# Side-chain replacements in a minibinder against a spider DnaJ protein

This site asks a binder to cover nonpolar helical surface while accommodating the polar and charged groups in and around it. The target was a putative DnaJ chaperone from Entelegynae, and the binder had 81 residues.

Target sequence: MADHYKVLGVSSTASREELKSCYHNLVREHHPDKSSSQDGSNFCQIQEAWEVLSDDNRRRQYDAEIKAAELKTVHPVQEEVSLHEMLFDQDLKQYQKSCRCGGSYVFDESDVCEQYLLVDCDNCSLSIVVDCIHKSS

Starting binder: SRDATRAAIRALAARYVAKADSDDERERIRALRERMLADYDRYVAKKNGDPDAKDEDINLDELSDLEFIFLFSVWYMMGQQ

In silico complex, binder last:
Amino acid sequence: MADHYKVLGVSSTASREELKSCYHNLVREHHPDKSSSQDGSNFCQIQEAWEVLSDDNRRRQYDAEIKAAELKTVHPVQEEVSLHEMLFDQDLKQYQKSCRCGGSYVFDESDVCEQYLLVDCDNCSLSIVVDCIHKSS
Amino acid sequence: SRDATRAAIRALAARYVAKADSDDERERIRALRERMLADYDRYVAKKNGDPDAKDEDINLDELSDLEFIFLFSVWYMMGQQ
């Protein structure tokens, strides 16, 4: 969730009309006659969020910067699967699942853990989360 | 001070007039500037003990995005008094 969207209290997928409505409501709450207490940090944050998100070009650039940052630090997780849903290759001692891109998610039996395992596709940038927890039943 | 705040309101309005895309929007911002100056004078009078210094409400529903940003900035400056 981007800081500007959180400041306005809207989803990052909010329409321009939703953004404008939420901004207007926040402004109405800040009329000096309604409250003697003014938080200058709230004003600056609200104003900056609106200035960035209300301009289509600046919003696109802001969203692109968020997306670029996410690609650098976190792989997108496509789905969560249980270990039992994976195919096991007995010759290689490996678990396998096909990726929709045509590649594969592959990991060794020795990599199985007690909680969750993040596995990257060998062909694209997608990932899956493998649920290895089921043992206490 | 009052004079400094009024000058700041005028300077801010000039910035938004320069950003406006049409003569209609520029004219609306200039009109809103005069309205906000009057509202500020009434706000100051109210703080100085005039209990009936209230103006008519500004119709927020008809403001453009630039007008709304200008109005919010003025309200912030008024609240700093």

The binder's third helix lay across target Tyr23, Val27, Phe43 and Gln47, while its second helix reached the target's His31-Pro32-Asp33 loop. All structures and outcomes here were computed, not measured.

## Round 1: proline in place of Ile69

Binder Ile69, early in helix 3, touched target Trp50 and made a backbone hydrogen bond to Gln47. The predicted consequence was stronger binding, and this variant became the current lead. Proline kept that bond and met target Tyr23. Its rigid ring may have steadied the start of the helix.

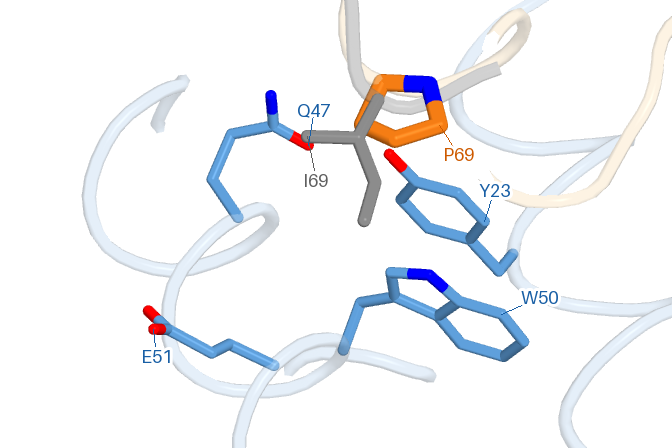
Proline (orange) in place of Ile69 (gray), with target Tyr23, Gln47 and Trp50 (blue). Here and below, any dashes link polar atoms that lie close in one sampled model; the discussion ignores those that don't recur across predictions.

## Round 2: histidine in place of Phe72

Binder Phe72, in helix 3, sat among target Val27, His30, Phe43, Ile46 and Gln47. Predicted affinity went up, and the replacement was kept. Histidine retained most of the packing and hydrogen-bonded to target His30 and Gln47, suggesting that a compact polar ring suited this partly polar pocket.

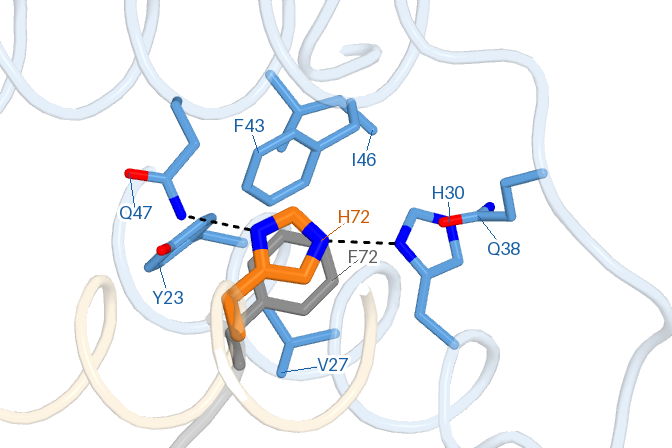
Histidine in place of Phe72, with target Val27, His30, Phe43 and Gln47.

## Round 3: arginine in place of Lys46, leucine in place of Asp55

Binder Lys46, in helix 2, formed a salt bridge with target Asp33, which also lay near the binder's loop residue Asp55. Binding was predicted to improve, and both replacements were carried forward.

Arginine kept the bridge and leucine met target Pro32. Binder Tyr16 gained a hydrogen bond to target Gln47, while binder Asp39 lost its bond to target His31. Relief of charge repulsion plausibly helped, but neither replacement was tested alone.

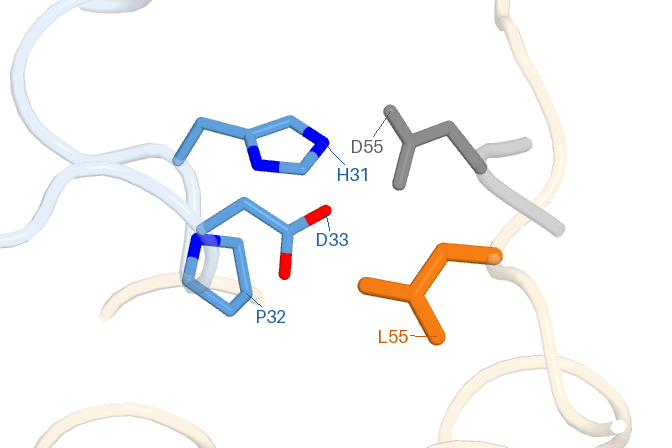
Leucine in place of Asp55, with target His31, Pro32 and Asp33.

## Round 4: valine in place of His72

Binder His72 occupied the pocket, hydrogen-bonded to target His30 and Gln47. The modelled consequence was far weaker binding, so histidine stayed. No reliable bound arrangement emerged. Valine was presumably too short to fill the pocket, and its side chain cannot hydrogen-bond.

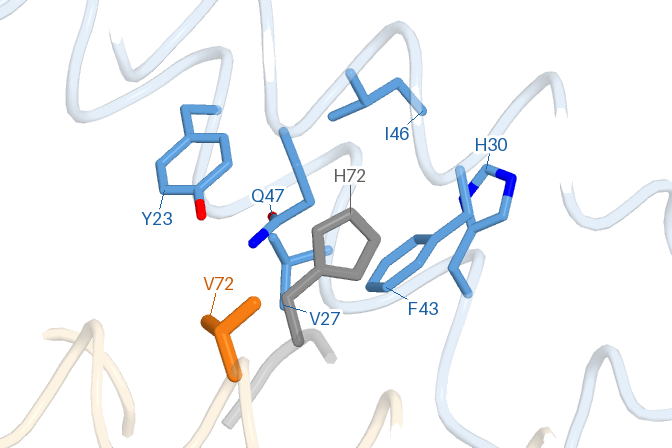
Valine in place of His72, with target His30, Phe43 and Gln47.

## Round 5: leucine in place of Phe68

Binder Phe68, in helix 3, rested against target Tyr23 and His24. Computed affinity rose, and leucine joined the current lead.

It touched the same residues. Elsewhere, binder Leu60 reached target Val27 and binder Tyr76 reached target His30, while binder Leu55 left target Pro32. The smaller side chain may have let its neighbours settle closer.

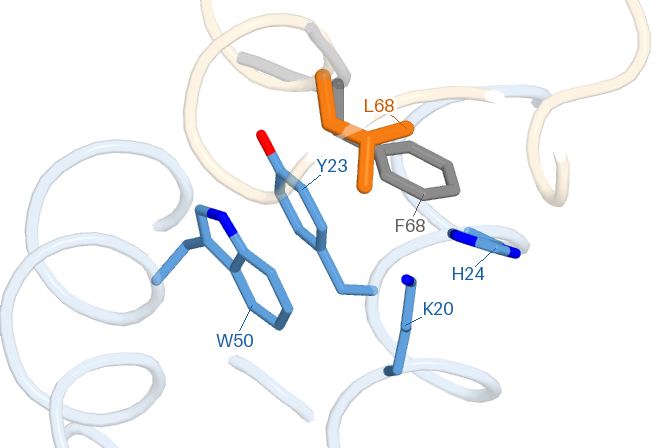
Leucine in place of Phe68, with target Tyr23 and His24.

## Round 6: tyrosine in place of His72

Binder His72 combined packing with hydrogen bonds to target His30 and Gln47. With tyrosine, binding was expected to suffer, and histidine was retained. Tyrosine reached target Tyr23 and still bonded to His30, but target Gln47 lost its bonds to binder positions 72 and 16. Extra packing apparently did not repay that loss.

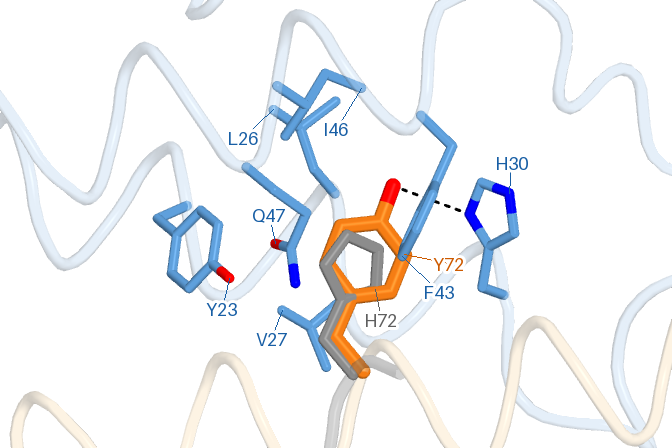
Tyrosine in place of His72, with target Tyr23, His30 and Gln47.

## Round 7: arginine in place of Leu68

Binder Leu68 lay against target Tyr23 and His24. The predicted result was weaker binding, so leucine stayed. Arginine hydrogen-bonded to target His24 but brought positive charge beside Lys20, a likely source of repulsion. Binder Asp65 also lost its packing against target Trp50.

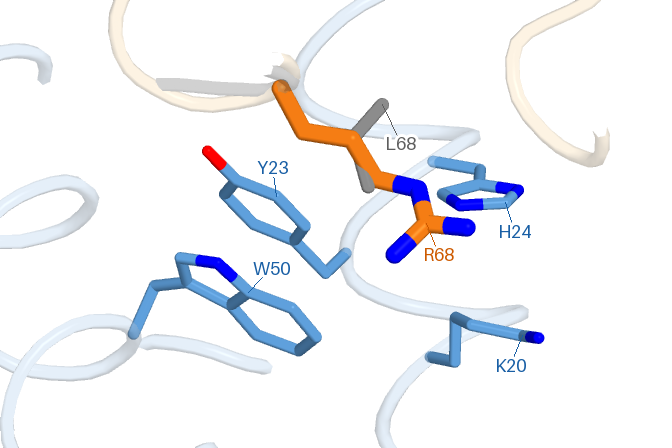
Arginine in place of Leu68, with target Lys20, Tyr23 and His24.

## Round 8: glutamine in place of Arg46

Binder Arg46 paired with target Asp33. Predicted affinity was essentially flat, and the current lead stood. Glutamine only grazed that aspartate, suggesting that the salt bridge contributed little.

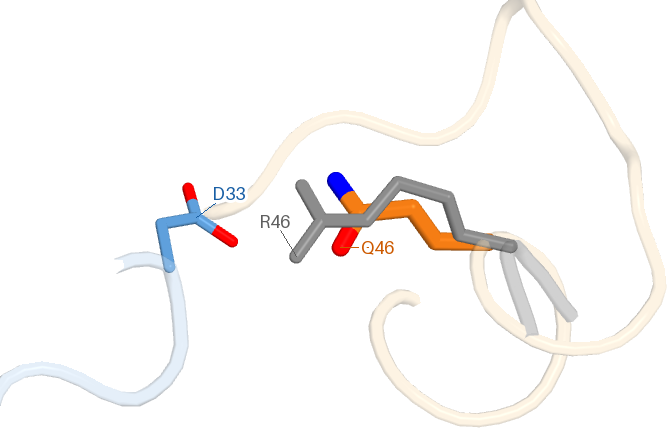
Glutamine in place of Arg46, with target Asp33.

## Round 9: phenylalanine in place of both Tyr43 and Tyr76

Binder Tyr43, in helix 2, touched target Pro32, and binder Tyr76, in helix 3, touched target His30 and Phe43. Binding was expected to change little, and neither replacement was kept. Both rings held their contacts, with position 76 adding target Gly40, so the hydroxyls seemed dispensable.

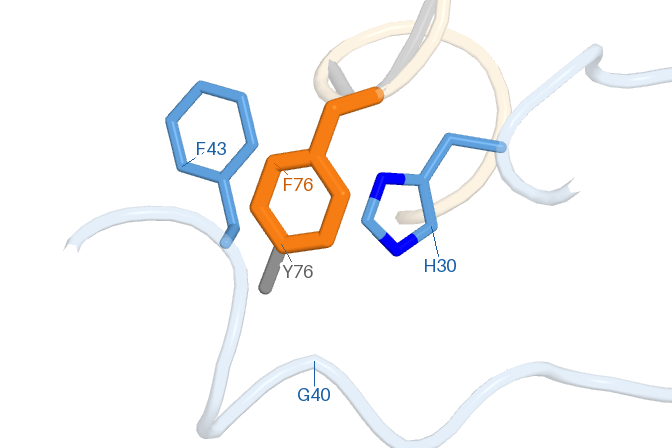
Phenylalanine in place of Tyr76, with target His30, Gly40 and Phe43.

## Round 10: asparagine in place of Arg46

Binder Arg46 bridged to target Asp33. The computed consequence was roughly preserved binding, and arginine remained. Asparagine found no lasting partner, while binder Leu55 regained target Pro32. Again the bridge looked optional.

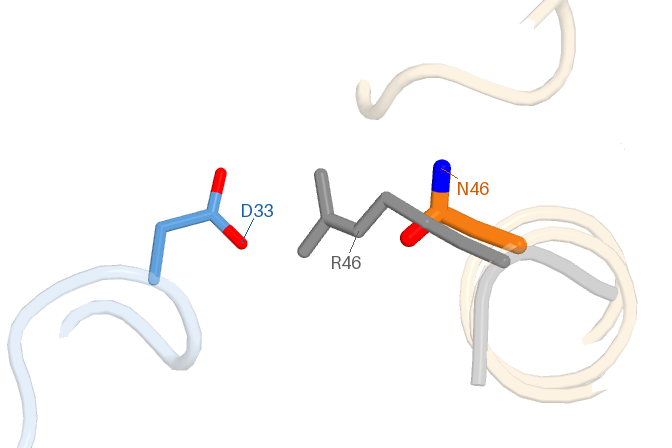
Asparagine in place of Arg46, with target Asp33.

## Round 11: phenylalanine in place of Tyr76

Binder Tyr76 leaned on target His30 and Phe43. Modelled affinity stayed about level, and tyrosine was retained. Phenylalanine held those contacts and added target Gly40, so the ring probably did the work.

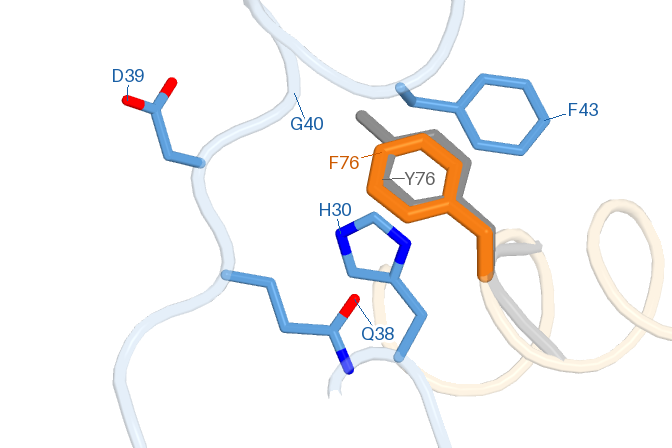
Phenylalanine in place of Tyr76, with target His30, Gly40 and Phe43.

## Round 12: glycine in place of Leu60, tryptophan in place of His72

The binder's loop residue Leu60 covered target His24, Val27 and Arg28, while binder His72 bonded to target His30 and Gln47. Binding was predicted to be compromised, and the pair was dropped.

Glycine scarcely reached target His24. Tryptophan extended to target Tyr23 and Leu26 but lacked histidine's hydrogen bonds. Among other shifts, binder Tyr16 lost target Gln47 and binder Tyr43 lost target Pro32. Lost loop packing, the altered pocket or both could have been responsible.

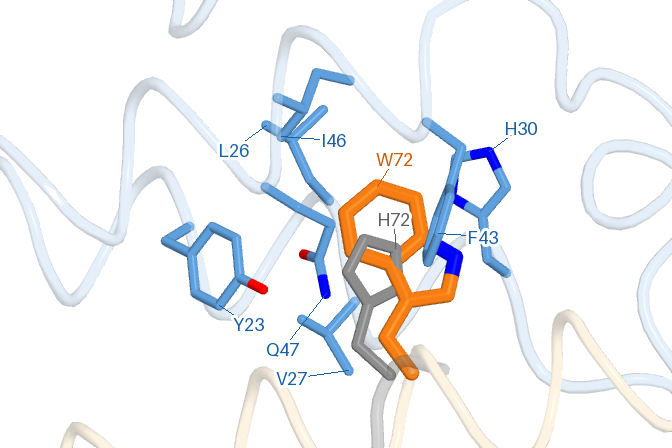
Tryptophan in place of His72, with target Tyr23, Leu26, His30 and Gln47.

## Round 13: phenylalanine in place of both Leu55 and Leu60

Binder Leu55 skimmed the target loop around Pro32, and binder Leu60 covered target His24, Val27 and Arg28. The predicted effect was weaker binding, so both leucines stayed.

Binder Phe55 met target His31 and Pro32, and position 60 kept its partners, but binder Asp61 lost its hydrogen bond to target His24. Bulk at either position may have displaced the binder's loop.

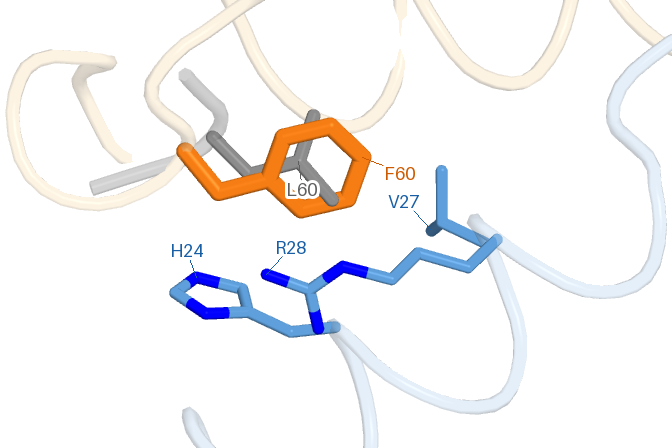
Phenylalanine in place of Leu60, with target His24, Val27 and Arg28.

## Round 14: glutamate in place of Asp61, valine in place of Leu68

The binder's loop residue Asp61 hydrogen-bonded to target His24, and binder Leu68 touched target Tyr23 and His24. Computed affinity hardly moved, and neither replacement was adopted.

Both positions kept their partners, with glutamate adding a salt bridge to target Arg28 and valine reaching target Val27. The contacts did not explain why these additions brought no gain.

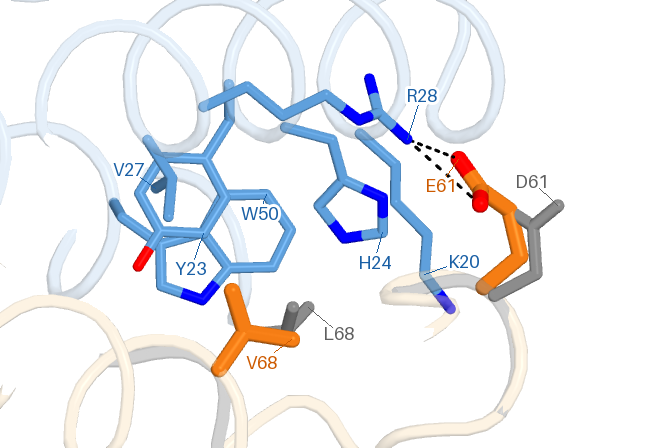
Valine in place of Leu68 and glutamate in place of Asp61, with target Tyr23, His24, Val27 and Arg28.

## Round 15: phenylalanine in place of Tyr43

Binder Tyr43 rested on target Pro32. Binding was expected to be largely untouched, and tyrosine stayed. Phenylalanine made the same contact, consistent with packing that needed no hydroxyl.

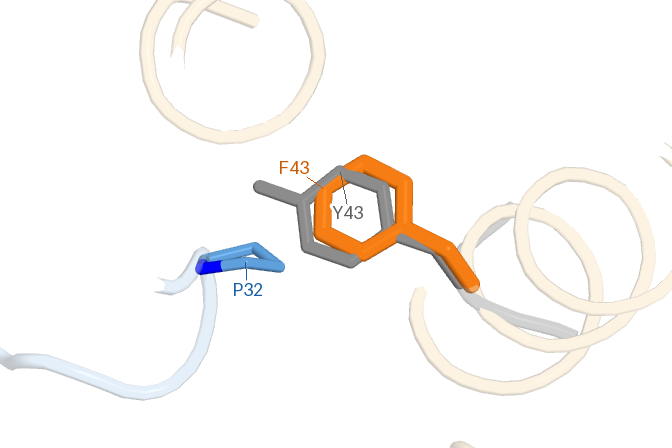
Phenylalanine in place of Tyr43, with target Pro32.

## Round 16: tryptophan in place of Pro69

In the current lead, Pro69 touched target Trp50 and made a backbone hydrogen bond to Gln47. The modelled consequence was weaker binding, so proline remained.

Tryptophan bonded to target Gln47 and spread over Trp50 and Glu51, while binder His72 gained a hydrogen bond to target Tyr23. These contacts did not account for the decline, though losing proline's rigidity might have.

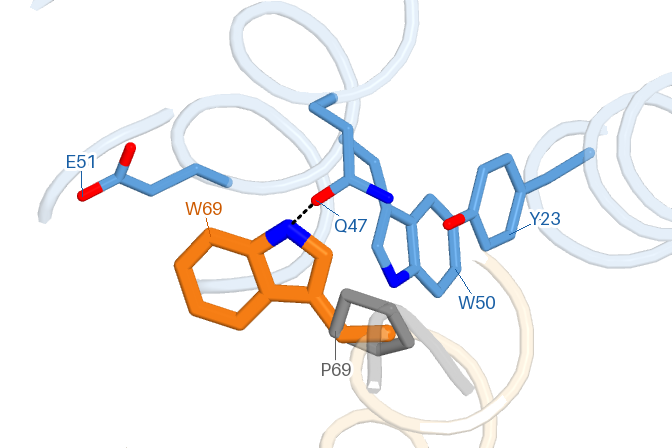
Tryptophan in place of Pro69, with target Gln47, Trp50 and Glu51.

## Round 17: tyrosine in place of Arg46

Binder Arg46 offered its charge to target Asp33. Predicted affinity held about steady, and arginine stayed. Tyrosine made no persistent contact, while binder Leu55 again met target Pro32. Position 46 appeared broadly tolerant.

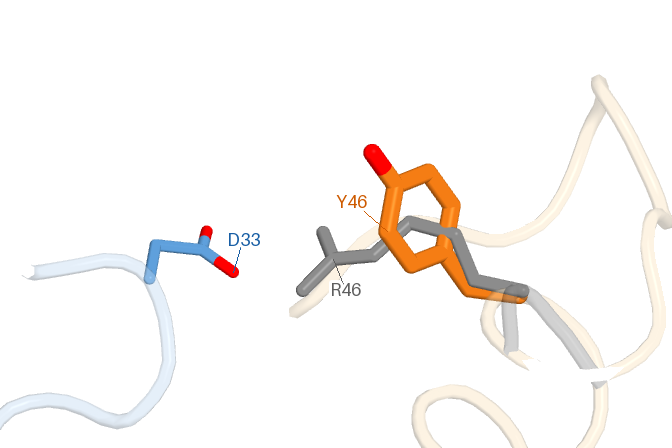
Tyrosine in place of Arg46, with target Asp33.

## Round 18: arginine in place of Lys19

Binder Lys19, in helix 1, only brushed target Glu51. With arginine, binding was predicted to be much the same, and lysine was retained. Arginine formed a salt bridge with that glutamate, perhaps too exposed to water to matter.

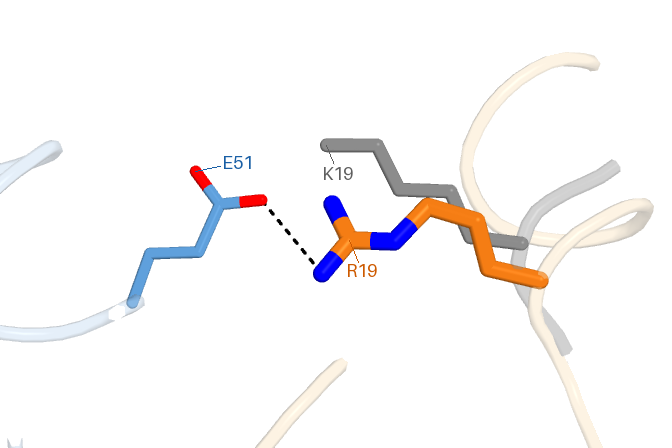
Arginine in place of Lys19, with target Glu51.

## The overall best design

The lead from round 5 ranked best, with predicted binding far better than that of the start. It carried Arg46, Leu55, Leu68, Pro69 and His72.

Final sequence: SRDATRAAIRALAARYVAKADSDDERERIRALRERMLADYDRYVARKNGDPDAKLEDINLDELSDLELPFLHSVWYMMGQQ

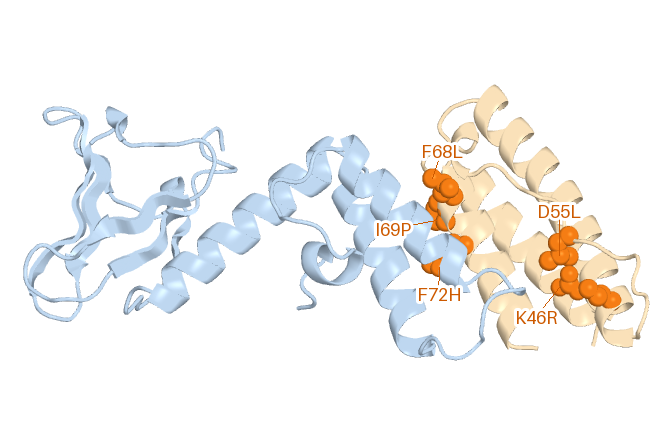
The final complex, with the target pale blue, the binder pale orange and side chains differing from the start as orange spheres.

## What this target wants from a binder

The predictions favored an interface built on binder helix 3, with histidine at 72 filling the pocket and bonding to target His30 and Gln47. Leucine was preferred to phenylalanine at binder position 68, and proline to isoleucine or tryptophan at 69. Either tyrosine or phenylalanine served at 43 and 76.

In the binder's loop, Leu60 covered target Val27, and Asp65 paired with target Arg16 and Lys20. Binder Tyr16 and Ser73 bonded to target Gln47, while binder Trp75 and Met78 covered target Pro32. None of these was varied alone, so their individual importance remained open.

The predictions disfavored valine most strongly at binder position 72, and also tyrosine there and arginine beside target Lys20. Tryptophan at 72 with glycine at 60 fared worse too, as did phenylalanine at both 55 and 60, although these were tested only as pairs. Salt bridges from binder positions 19 and 46 made little predicted difference.